A nanobody against 3-hydroxyacyl-ACP dehydratase

The target is 3-hydroxyacyl-ACP dehydratase from Tumebacillus: MDVKSILPHRAPFLFVAEVVEILPMERAEAISNLPSEAVQDNTVPLWYAAEFLAQTGALAVLAGRPGGERTLMTGIEGMRLLTEVPADRPLRAEVTVLGEKRGMGKRRGQVWQGATLVAEGVIWYARTWS

The starting nanobody, numbered sequentially along its chain, is: QVQLVESGGGLVQAGGSLTLSCVASGRTENTLAVGWFRQAPGKEREFVAAISLRRGRTNYADSVKGRFTISRDDAKNTVYLQMNSLKPEETAVYYCAAFNVDIGPDSLTVKWYWGQGTQVTVSS

Backbone model:
């Protein structure tokens, strides 16, 4: 593991380079930084895809709930890489909110590289106050 | 920066219609959506409808789907909420809101900009 991954633990390491769309309580779409800036390998590991989906999906939920709330990932369901994913190109995340009750819910995520779906899964979350 | 001015509220009988307008000036490339929230006395502000500015997609709260329509006129920097078949429980102050996302080197900031609100009163 490259020790550069240690530097962001004082603040969250941000994988999102661009936000393409936010639709409150429905979906968000984002473009990643180059994964090679955060990972040593020449391919994208599952944990990167999962965190990128988590960061992207939080935007849709928070946009529907003004007031300084945060989200905390509480679980992952069915998260998988569908192909080998080169780290030298950015990723695109599409996240859809599936439902939320009492501040807890889930989101379906898809990660694309170009026209190829490269990862997918479901992310469980809880909203917290900061 | 982003400034939002609502108009079109008023008193209407149940089953009636109103159109709300929101002039959203000072929008930037970081302004990704405009929407409507409402707040009845003693209740939390709740989401009503939104439109994404880059793709024009819309979303509605379940309670208003099929009765409310959000649209925009980019030439006038205006977002509209057409409210049909209004119910007394929809009496509230309606707020226009803009959602800005600013991405720095190590941070992502979400900021909401709000209008002053416009009162909608639906009588029986």
């Amino acid at each position: 593991m490259d020790v550069k991954s240690i530097l962001p633990h004082r603040a969250p390491f941000l994988f999102v380079a661009e936000v393409v769309e936010i639709l409150p309580m429905e979906r968000a779409e984002a473009i990643s930084n180059l994964p090679s800036e955060a990972v040593q390998d020449n391919t994208v590991p599952l944990w990167y895809a999962a965190e990128f989906l988590a960061q992207t999906g939080a935007l849709a939920v928070l946009a529907g709930r003004p007031g300084g709330e945060r989200t905390l990932m509480t679980g992952i369901e069915g998260m998988r890489l569908l192909t080998e994913v080169p780290a030298d190109r950015p990723l695109r995340a599409e996240v859809t909110v599936l439902g939320e009750k009492r501040g807890m819910g889930k989101r379906r995520g898809q990660v694309w590289q170009g026209a190829t779906l490269v990862a997918e899964g479901v992310i469980w979350y809880a909203r917290t106050w900061s | 920066q982003v400034q939002l001015v609502e108009s079109g509220g008023g008193l209407v009988q149940a089953g009636g219609s109103l159109t709300l307008s929101c002039v959203a000036s000072g929008r930037t490339e970081n302004t990704l959506a405009v929407g409507w929230f409402r707040q009845a006395p003693g209740k939390e502000r709740e989401f009503v409808a939104a439109i994404s500015l880059r793709r024009g997609r819309t979303n509605y709260a379940d309670s208003v789907k099929g009765r409310f329509t959000i649209s925009r006129d980019d030439a006038k920097n205006t977002v509209y909420l057409q409210m049909n078949s209004l119910k007394p429980e929809e009496t509230a102050v309606y707020y226009c809101a803009a959602f800005n996302v600013d991405i720095g080197p190590d941070s992502l900031t979400v900021k909401w900009y709000w209008g002053q609100g416009t009162q909608v009163t639906v009588s029986s």

All structures and binding effects described here are computed, and none has been measured.

The first trial makes Asp102Arg + Val110Pro in the binder's CDR3 loop. Asp102 has no lasting contact with the target, and Val110 only grazes target Leu59. Relative to the starting design, the predicted affinity is raised, and this variant becomes the running best. Arg102 likewise finds no steady partner and Pro110 still only grazes Leu59, so the contacts do not explain the gain. Proline may stiffen the loop, but its effect cannot be separated from that of the charge reversal.

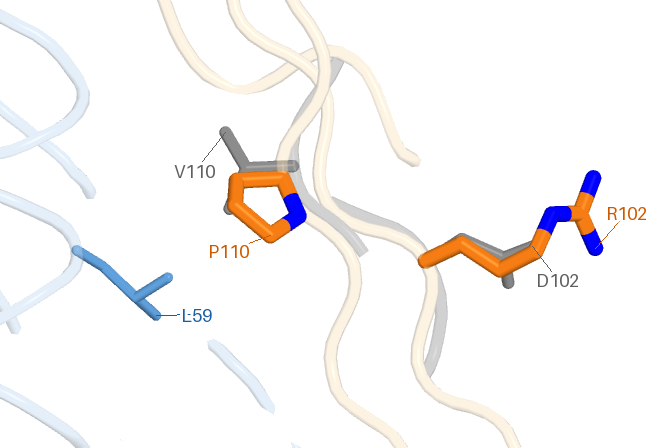
Val110Pro and Asp102Arg are shown with target Leu59, with old side chains in gray, new ones in orange and the target in blue. Dashes in these pictures mark polar contacts in a single prediction; the description keeps to bonds found in a majority of the models.

The next trial, Asp106Glu, lengthens an acidic CDR3 side chain that just reaches target Leu14. After this mutation the binder is expected to bind as before, and the running best stands. Glutamate makes the same marginal contact, which suggests that the extra length finds little use here.

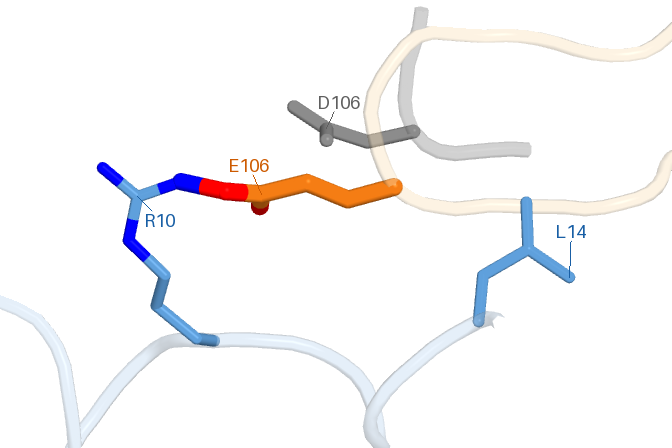
Asp106Glu is shown with target Arg10 and Leu14.

Pro110Ile replaces the recently introduced CDR3 proline, which lightly brushes target Leu59. The variant is predicted to bind the target worse, so proline stays. Isoleucine actually rests more fully against Leu59, and binder Ile103 gains contact with target Ala17. Added contact is therefore not enough, and proline's restriction of the backbone may be worth more at this position.

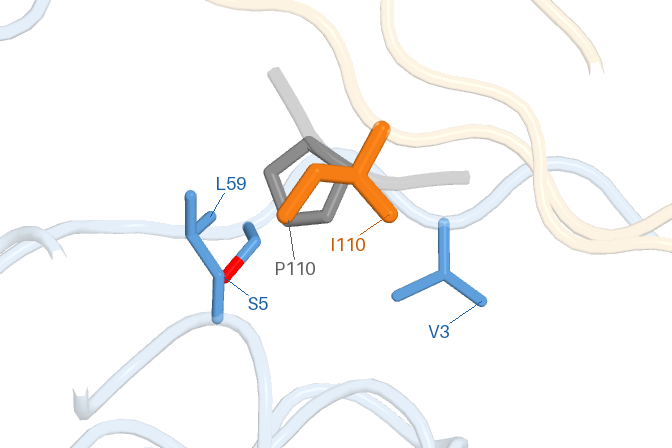
Pro110Ile is shown with target Val3, Ser5 and Leu59.

Consider Thr58Asn in CDR2, where the threonine only skims target Leu23. Relative to the running best, the computed affinity is raised, and the mutation is carried forward. Asparagine touches Leu23 just as lightly, but its neighbours change: binder Arg54 now leans on target Val20, while binder Arg55 loses both a salt bridge to target Glu21 and a close approach to the like-charged target Arg27. The benefit may come indirectly, from a small adjustment of the loop.

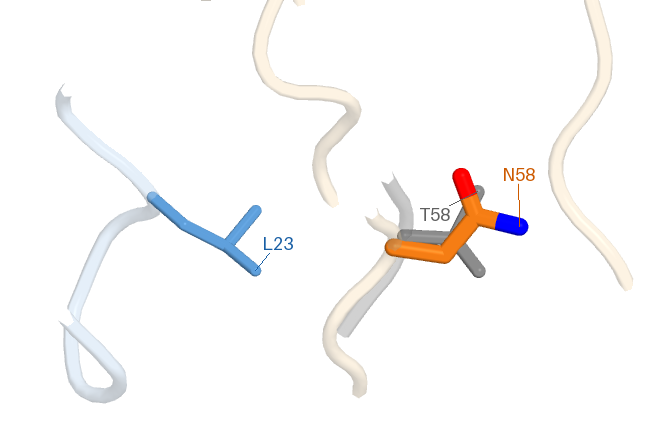
Thr58Asn is shown with target Leu23.

Arg54Ser + Phe99Ile alters two loops. In CDR2, Arg54 forms a salt bridge with target Glu18, hydrogen-bonds to the backbone of target Val19 and lies against target Val20. In CDR3, Phe99 contacts target Ile22 and Ala63. After these mutations the binder is predicted to bind more loosely, and the pair is dropped. Ser54 makes a hydrogen bond to the Val20 backbone, Ile99 keeps the phenylalanine's partners, and binder Arg55 again nears target Arg27. The lost salt bridge is a plausible cause, though this trial alone cannot divide the blame.

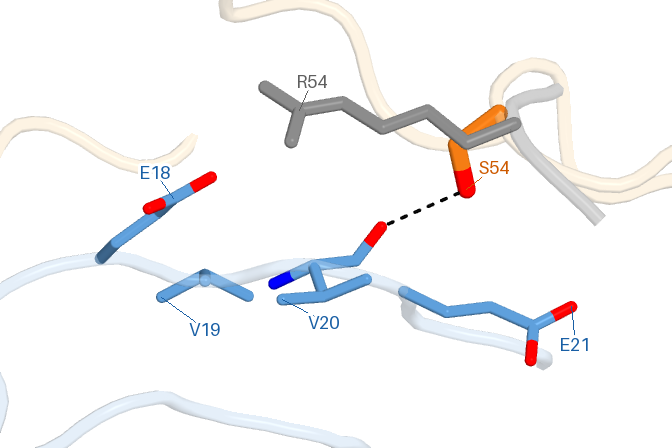
Arg54Ser is shown with target Glu18, Val19, Val20 and Glu21.

Ala33Trp + Asn59Lys changes two binder residues around target Pro24. Ala33 in CDR1 touches the proline, while Asn59 in CDR2 hydrogen-bonds to its backbone and contacts target Leu23 and Glu26. The variant is predicted to bind far worse and is not kept. Trp33 spreads over target Ile22, Pro24 and Ala63. Lys59 gains a salt bridge to Glu26 but gives up Leu23 and the backbone bond, and binder Phe37 parts from target Gly64. Either the bulky ring or the missing hydrogen bond could disturb how the binder sits.

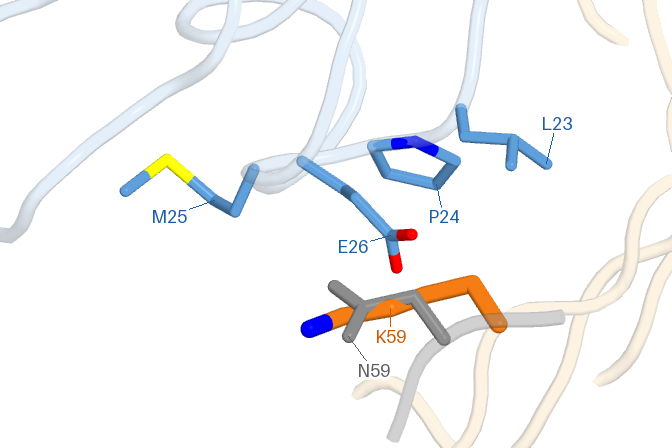
Asn59Lys is shown with target Leu23, Pro24, Met25 and Glu26.

Consider next Ala50Thr + Leu108Lys. Ala50 in CDR2 also sits against target Pro24, and Leu108 in CDR3 occupies a hydrophobic patch formed by target Leu14, Val16 and Leu59. The predicted affinity is greatly lowered, and the running best is retained. The variant cannot be placed reliably on the target, so its contacts are unknown. Burying a lysine charge among nonpolar side chains would be costly, and a branched threonine might crowd the proline, but neither mutation is tested alone.

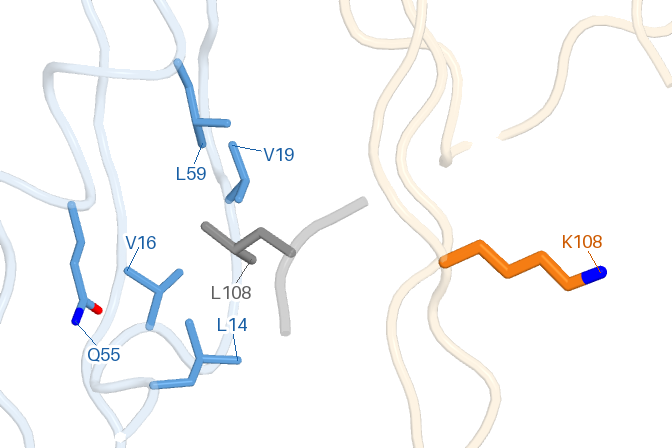
Leu108Lys, laid onto the earlier design's pose, is shown with target Leu14, Val16, Val19, Gln55 and Leu59.

Ile103Thr puts a smaller, polar residue in CDR3, where isoleucine lies alongside target Glu18. After the mutation, modelled binding is much as before, and Ile103 stays. Threonine contacts target Ala17 and hydrogen-bonds to its backbone, while binder Val101 gains contact with target Val19. The new bond may merely repay the lost packing and the cost of taking water away from polar groups.

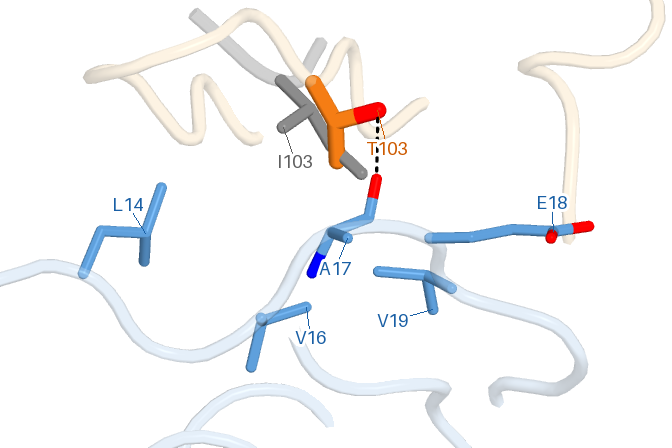
Ile103Thr is shown with target Ala17, Glu18 and nearby residues.

Ser107Asp adds a negative charge to CDR3 at a residue in glancing contact with target Leu14. The variant is predicted to bind about equally, leaving the running best unchanged. Aspartate engages Leu14 no more than serine does, so its charge probably remains in water at the edge of the interface.

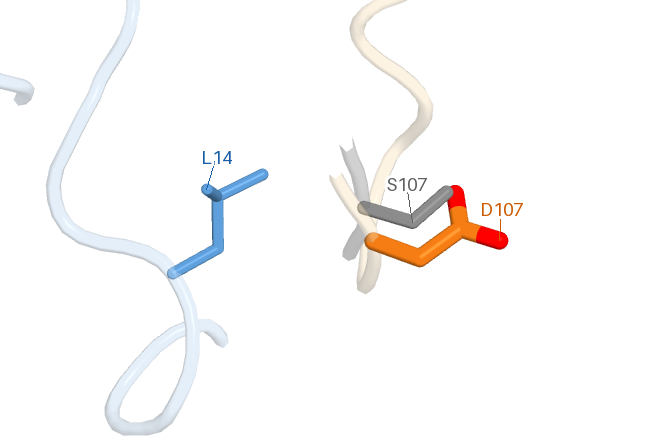
Ser107Asp is shown with target Leu14.

Consider Trp112Gly, at a CDR3 residue whose ring covers target Ala63 and Pro66. Relative to the running best, the computed affinity is sharply lowered, and tryptophan is kept. Glycine holds no steady contact, and the binder shifts on the target. Binder Phe99 picks up target Pro24 and Gly64, and binder Trp114 also reaches Gly64, but binder Ala33, Phe37 and Arg54 lose their respective interactions with target Pro24, Pro66 and Glu18. The large ring appears to help set the position of the whole binder.

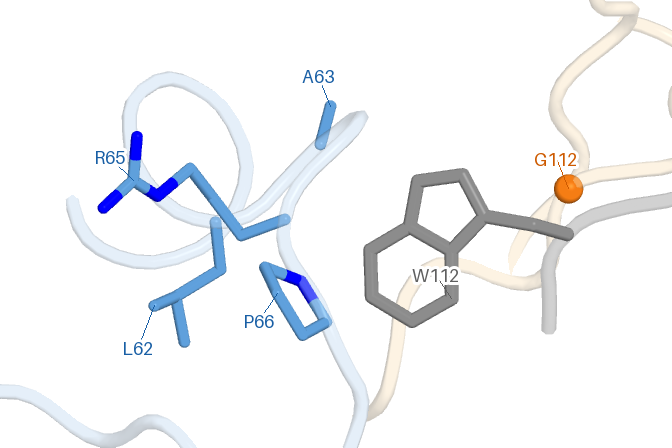
Trp112Gly is shown with target Leu62, Ala63, Arg65 and Pro66.

Ser52Leu replaces a CDR2 serine that hydrogen-bonds to target Glu21 and fits against both that residue and target Leu23. After this mutation the binder is expected to bind far more loosely, and serine stays. No trustworthy arrangement of the complex emerges. Leucine's side chain cannot make the hydrogen bond and is probably too large for the space.

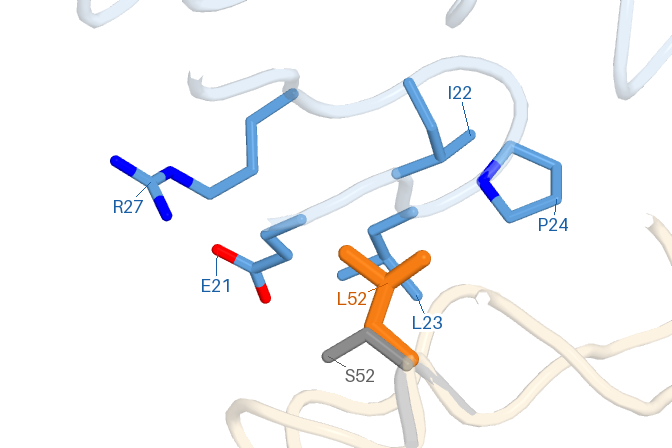
Ser52Leu, laid onto the earlier design's pose, is shown with target Glu21, Ile22, Leu23, Pro24 and Arg27.

Leu32Met exchanges one hydrophobic residue for another in CDR1, where leucine meets target Val19 and Ile22. The variant binds about equally in the prediction and is not adopted. Methionine keeps the same partners, and binder Val101 gains contact with target Leu59. This nonpolar surface seems to accept either shape at roughly the same size.

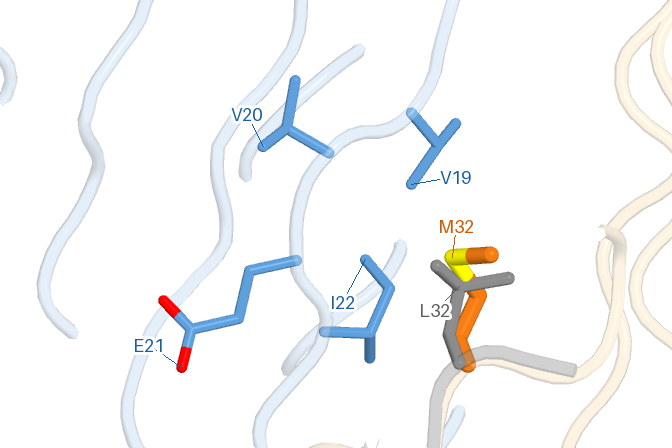
Leu32Met is shown with target Val19, Val20, Glu21 and Ile22.

Now consider Ser52Gly, which removes the CDR2 side chain that bonds to target Glu21 and touches target Leu23. The predicted affinity is lowered, so the running best stands. Glycine only skims target Ile22 and Leu23, the hydrogen bond is gone, and binder Arg55 comes near the like-charged target Arg27. Together with the leucine result, this suggests that losing the hydroxyl is costly and that putting bulk in its place is costlier still.

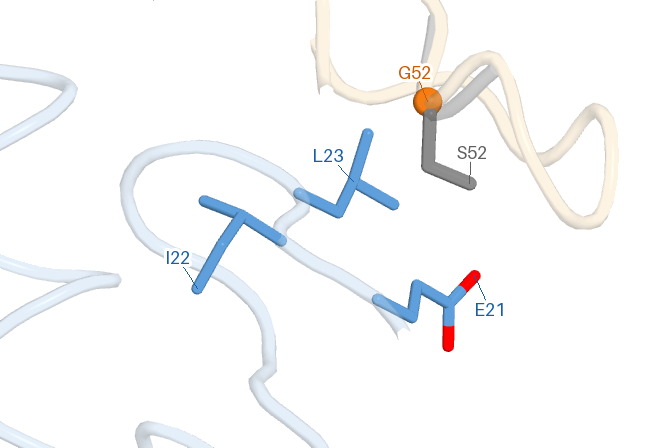
Ser52Gly is shown with target Glu21, Ile22 and Leu23.

Ala33Glu + Arg57Lys changes the CDR1 alanine beside target Pro24 and a CDR2 arginine that forms a salt bridge with target Glu21 while lying against target Arg27, despite their like charges. After these mutations the binder is predicted to bind much more loosely, and neither is kept. The modelled complex is too uncertain to yield contacts. A larger, charged residue may fit poorly against the proline, or lysine may fail to reproduce the hydrogen bonding of arginine's flat head group.

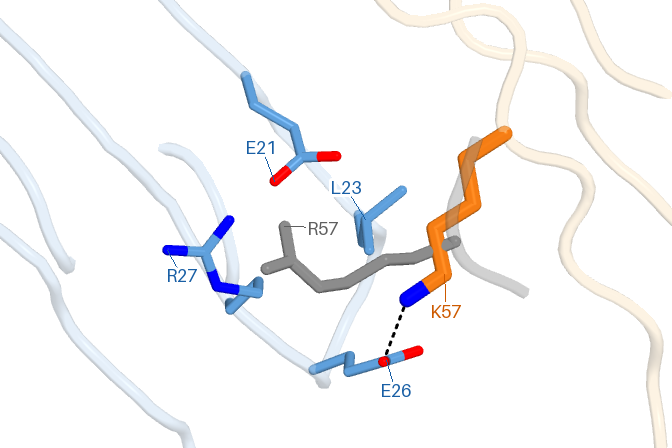
Arg57Lys is shown with target Glu21, Leu23, Glu26 and Arg27.

Arg54Trp + Ile103Tyr introduces aromatic rings at two binder positions that meet target Glu18. Arg54 pairs with its charge and also engages target Val19 and Val20, while Ile103 rests against it. The variant is computed to bind worse and is set aside. Trp54 scarcely reaches Val20. Tyr103 contacts target Ala17, Glu18 and Val19 and hydrogen-bonds to the Val19 backbone, and binder Ala33 loses touch with target Pro24. The tyrosine's new contacts apparently do not make up for what the arginine supplies.

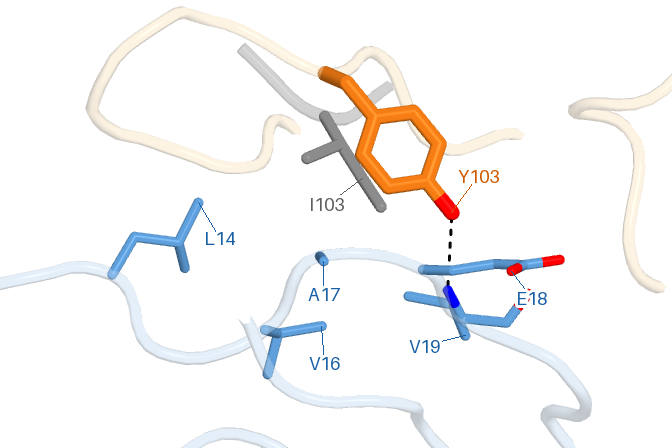
Ile103Tyr is shown with target Leu14, Val16, Ala17, Glu18 and Val19.

Consider Ile51Leu + Ser52Gly in CDR2. Ile51 only brushes target Leu23, whereas Ser52 sits against it and bonds to target Glu21. Relative to the running best, the predicted affinity is lowered, and the pair is discarded. Leu51 remains marginal, Gly52 again lacks the hydrogen bond, and binder Arg54 loses its salt bridge to target Glu18. Ser52Gly alone gives a similar outcome, so it may well account for this one.

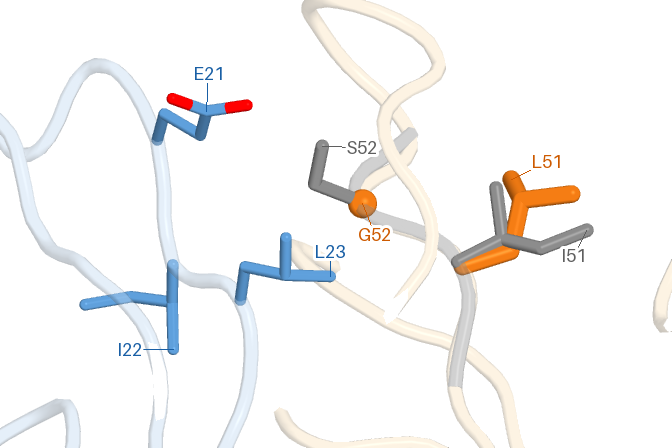
Ile51Leu + Ser52Gly is shown with target Glu21, Ile22 and Leu23.

Phe99Ile is now tried alone, at the CDR3 position that contacts target Ile22 and Ala63. After this mutation the binder is predicted to bind tighter, and it becomes the running best. Isoleucine keeps Ile22 and trades Ala63 for target Pro24. Binder Phe47 and Val101 gain contact with target Gly64 and Val19 respectively, although binder Ala33 leaves Pro24, binder Ile103 leaves target Glu18, and binder Arg55 nears target Arg92. The smaller, branched side chain may let the surfaces settle together better. The result also points to Arg54Ser as the liability in the earlier pair.

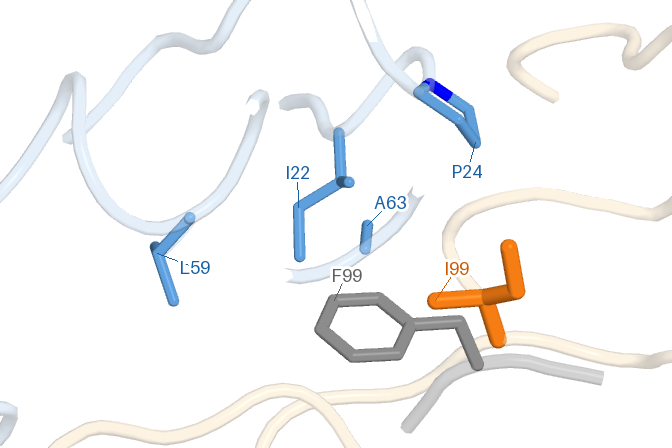
Phe99Ile is shown with target Ile22, Pro24, Leu59 and Ala63.

The best design overall carries Thr58Asn + Phe99Ile + Asp102Arg + Val110Pro. It is predicted to bind far better than the starting nanobody, and its interface is modelled with confidence.

Its sequence is: QVQLVESGGGLVQAGGSLTLSCVASGRTENTLAVGWFRQAPGKEREFVAAISLRRGRNNYADSVKGRFTISRDDAKNTVYLQMNSLKPEETAVYYCAAINVRIGPDSLTPKWYWGQGTQVTVSS

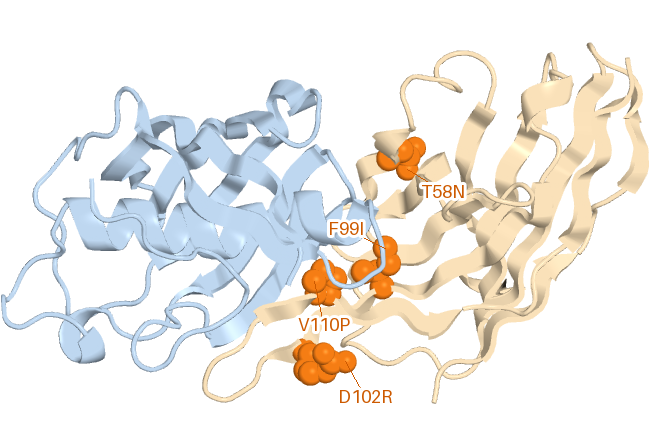
The final complex is shown with the target in pale blue, the binder in pale orange and the side chains that differ from the start as orange spheres.

Along the target's stretch from Glu18 to Glu26, the predictions favor a binder with specific polar groups in CDR2. Binder Arg54 pairs with target Glu18 and bonds to the backbone beside it, and the small hydroxyl side chain of binder Ser52 bonds to target Glu21. Binder Arg57, paired with Glu21, and Asn59, bonded to the backbone of target Pro24, also seem worth keeping, though each is changed only in combination.

Elsewhere the predictions favor nonpolar side chains of fitting size. The binder's Trp112 covers target Leu62, Ala63 and Pro66, and its Leu108 fills the patch at target Leu14, Val16 and Leu59. Isoleucine is preferred to phenylalanine at binder position 99, while leucine or methionine serves at 32. Proline is preferred to isoleucine at 110, where it finally lies against target Leu59, Leu62 and Ala63, and asparagine to threonine at 58, perhaps for loop shape in both cases. The single mutations tried at binder positions 103, 106 and 107 make little predicted difference.

The predictions disfavor removing binder Trp112 or Arg54, and replacing Ser52 with either a bulky residue or glycine. On the weaker evidence of paired mutations, they also disfavor bulk or charge at binder position 33, a larger residue at 50 and charge at 108. New contacts alone are a poor guide, since several variants gain them and are still predicted to bind worse.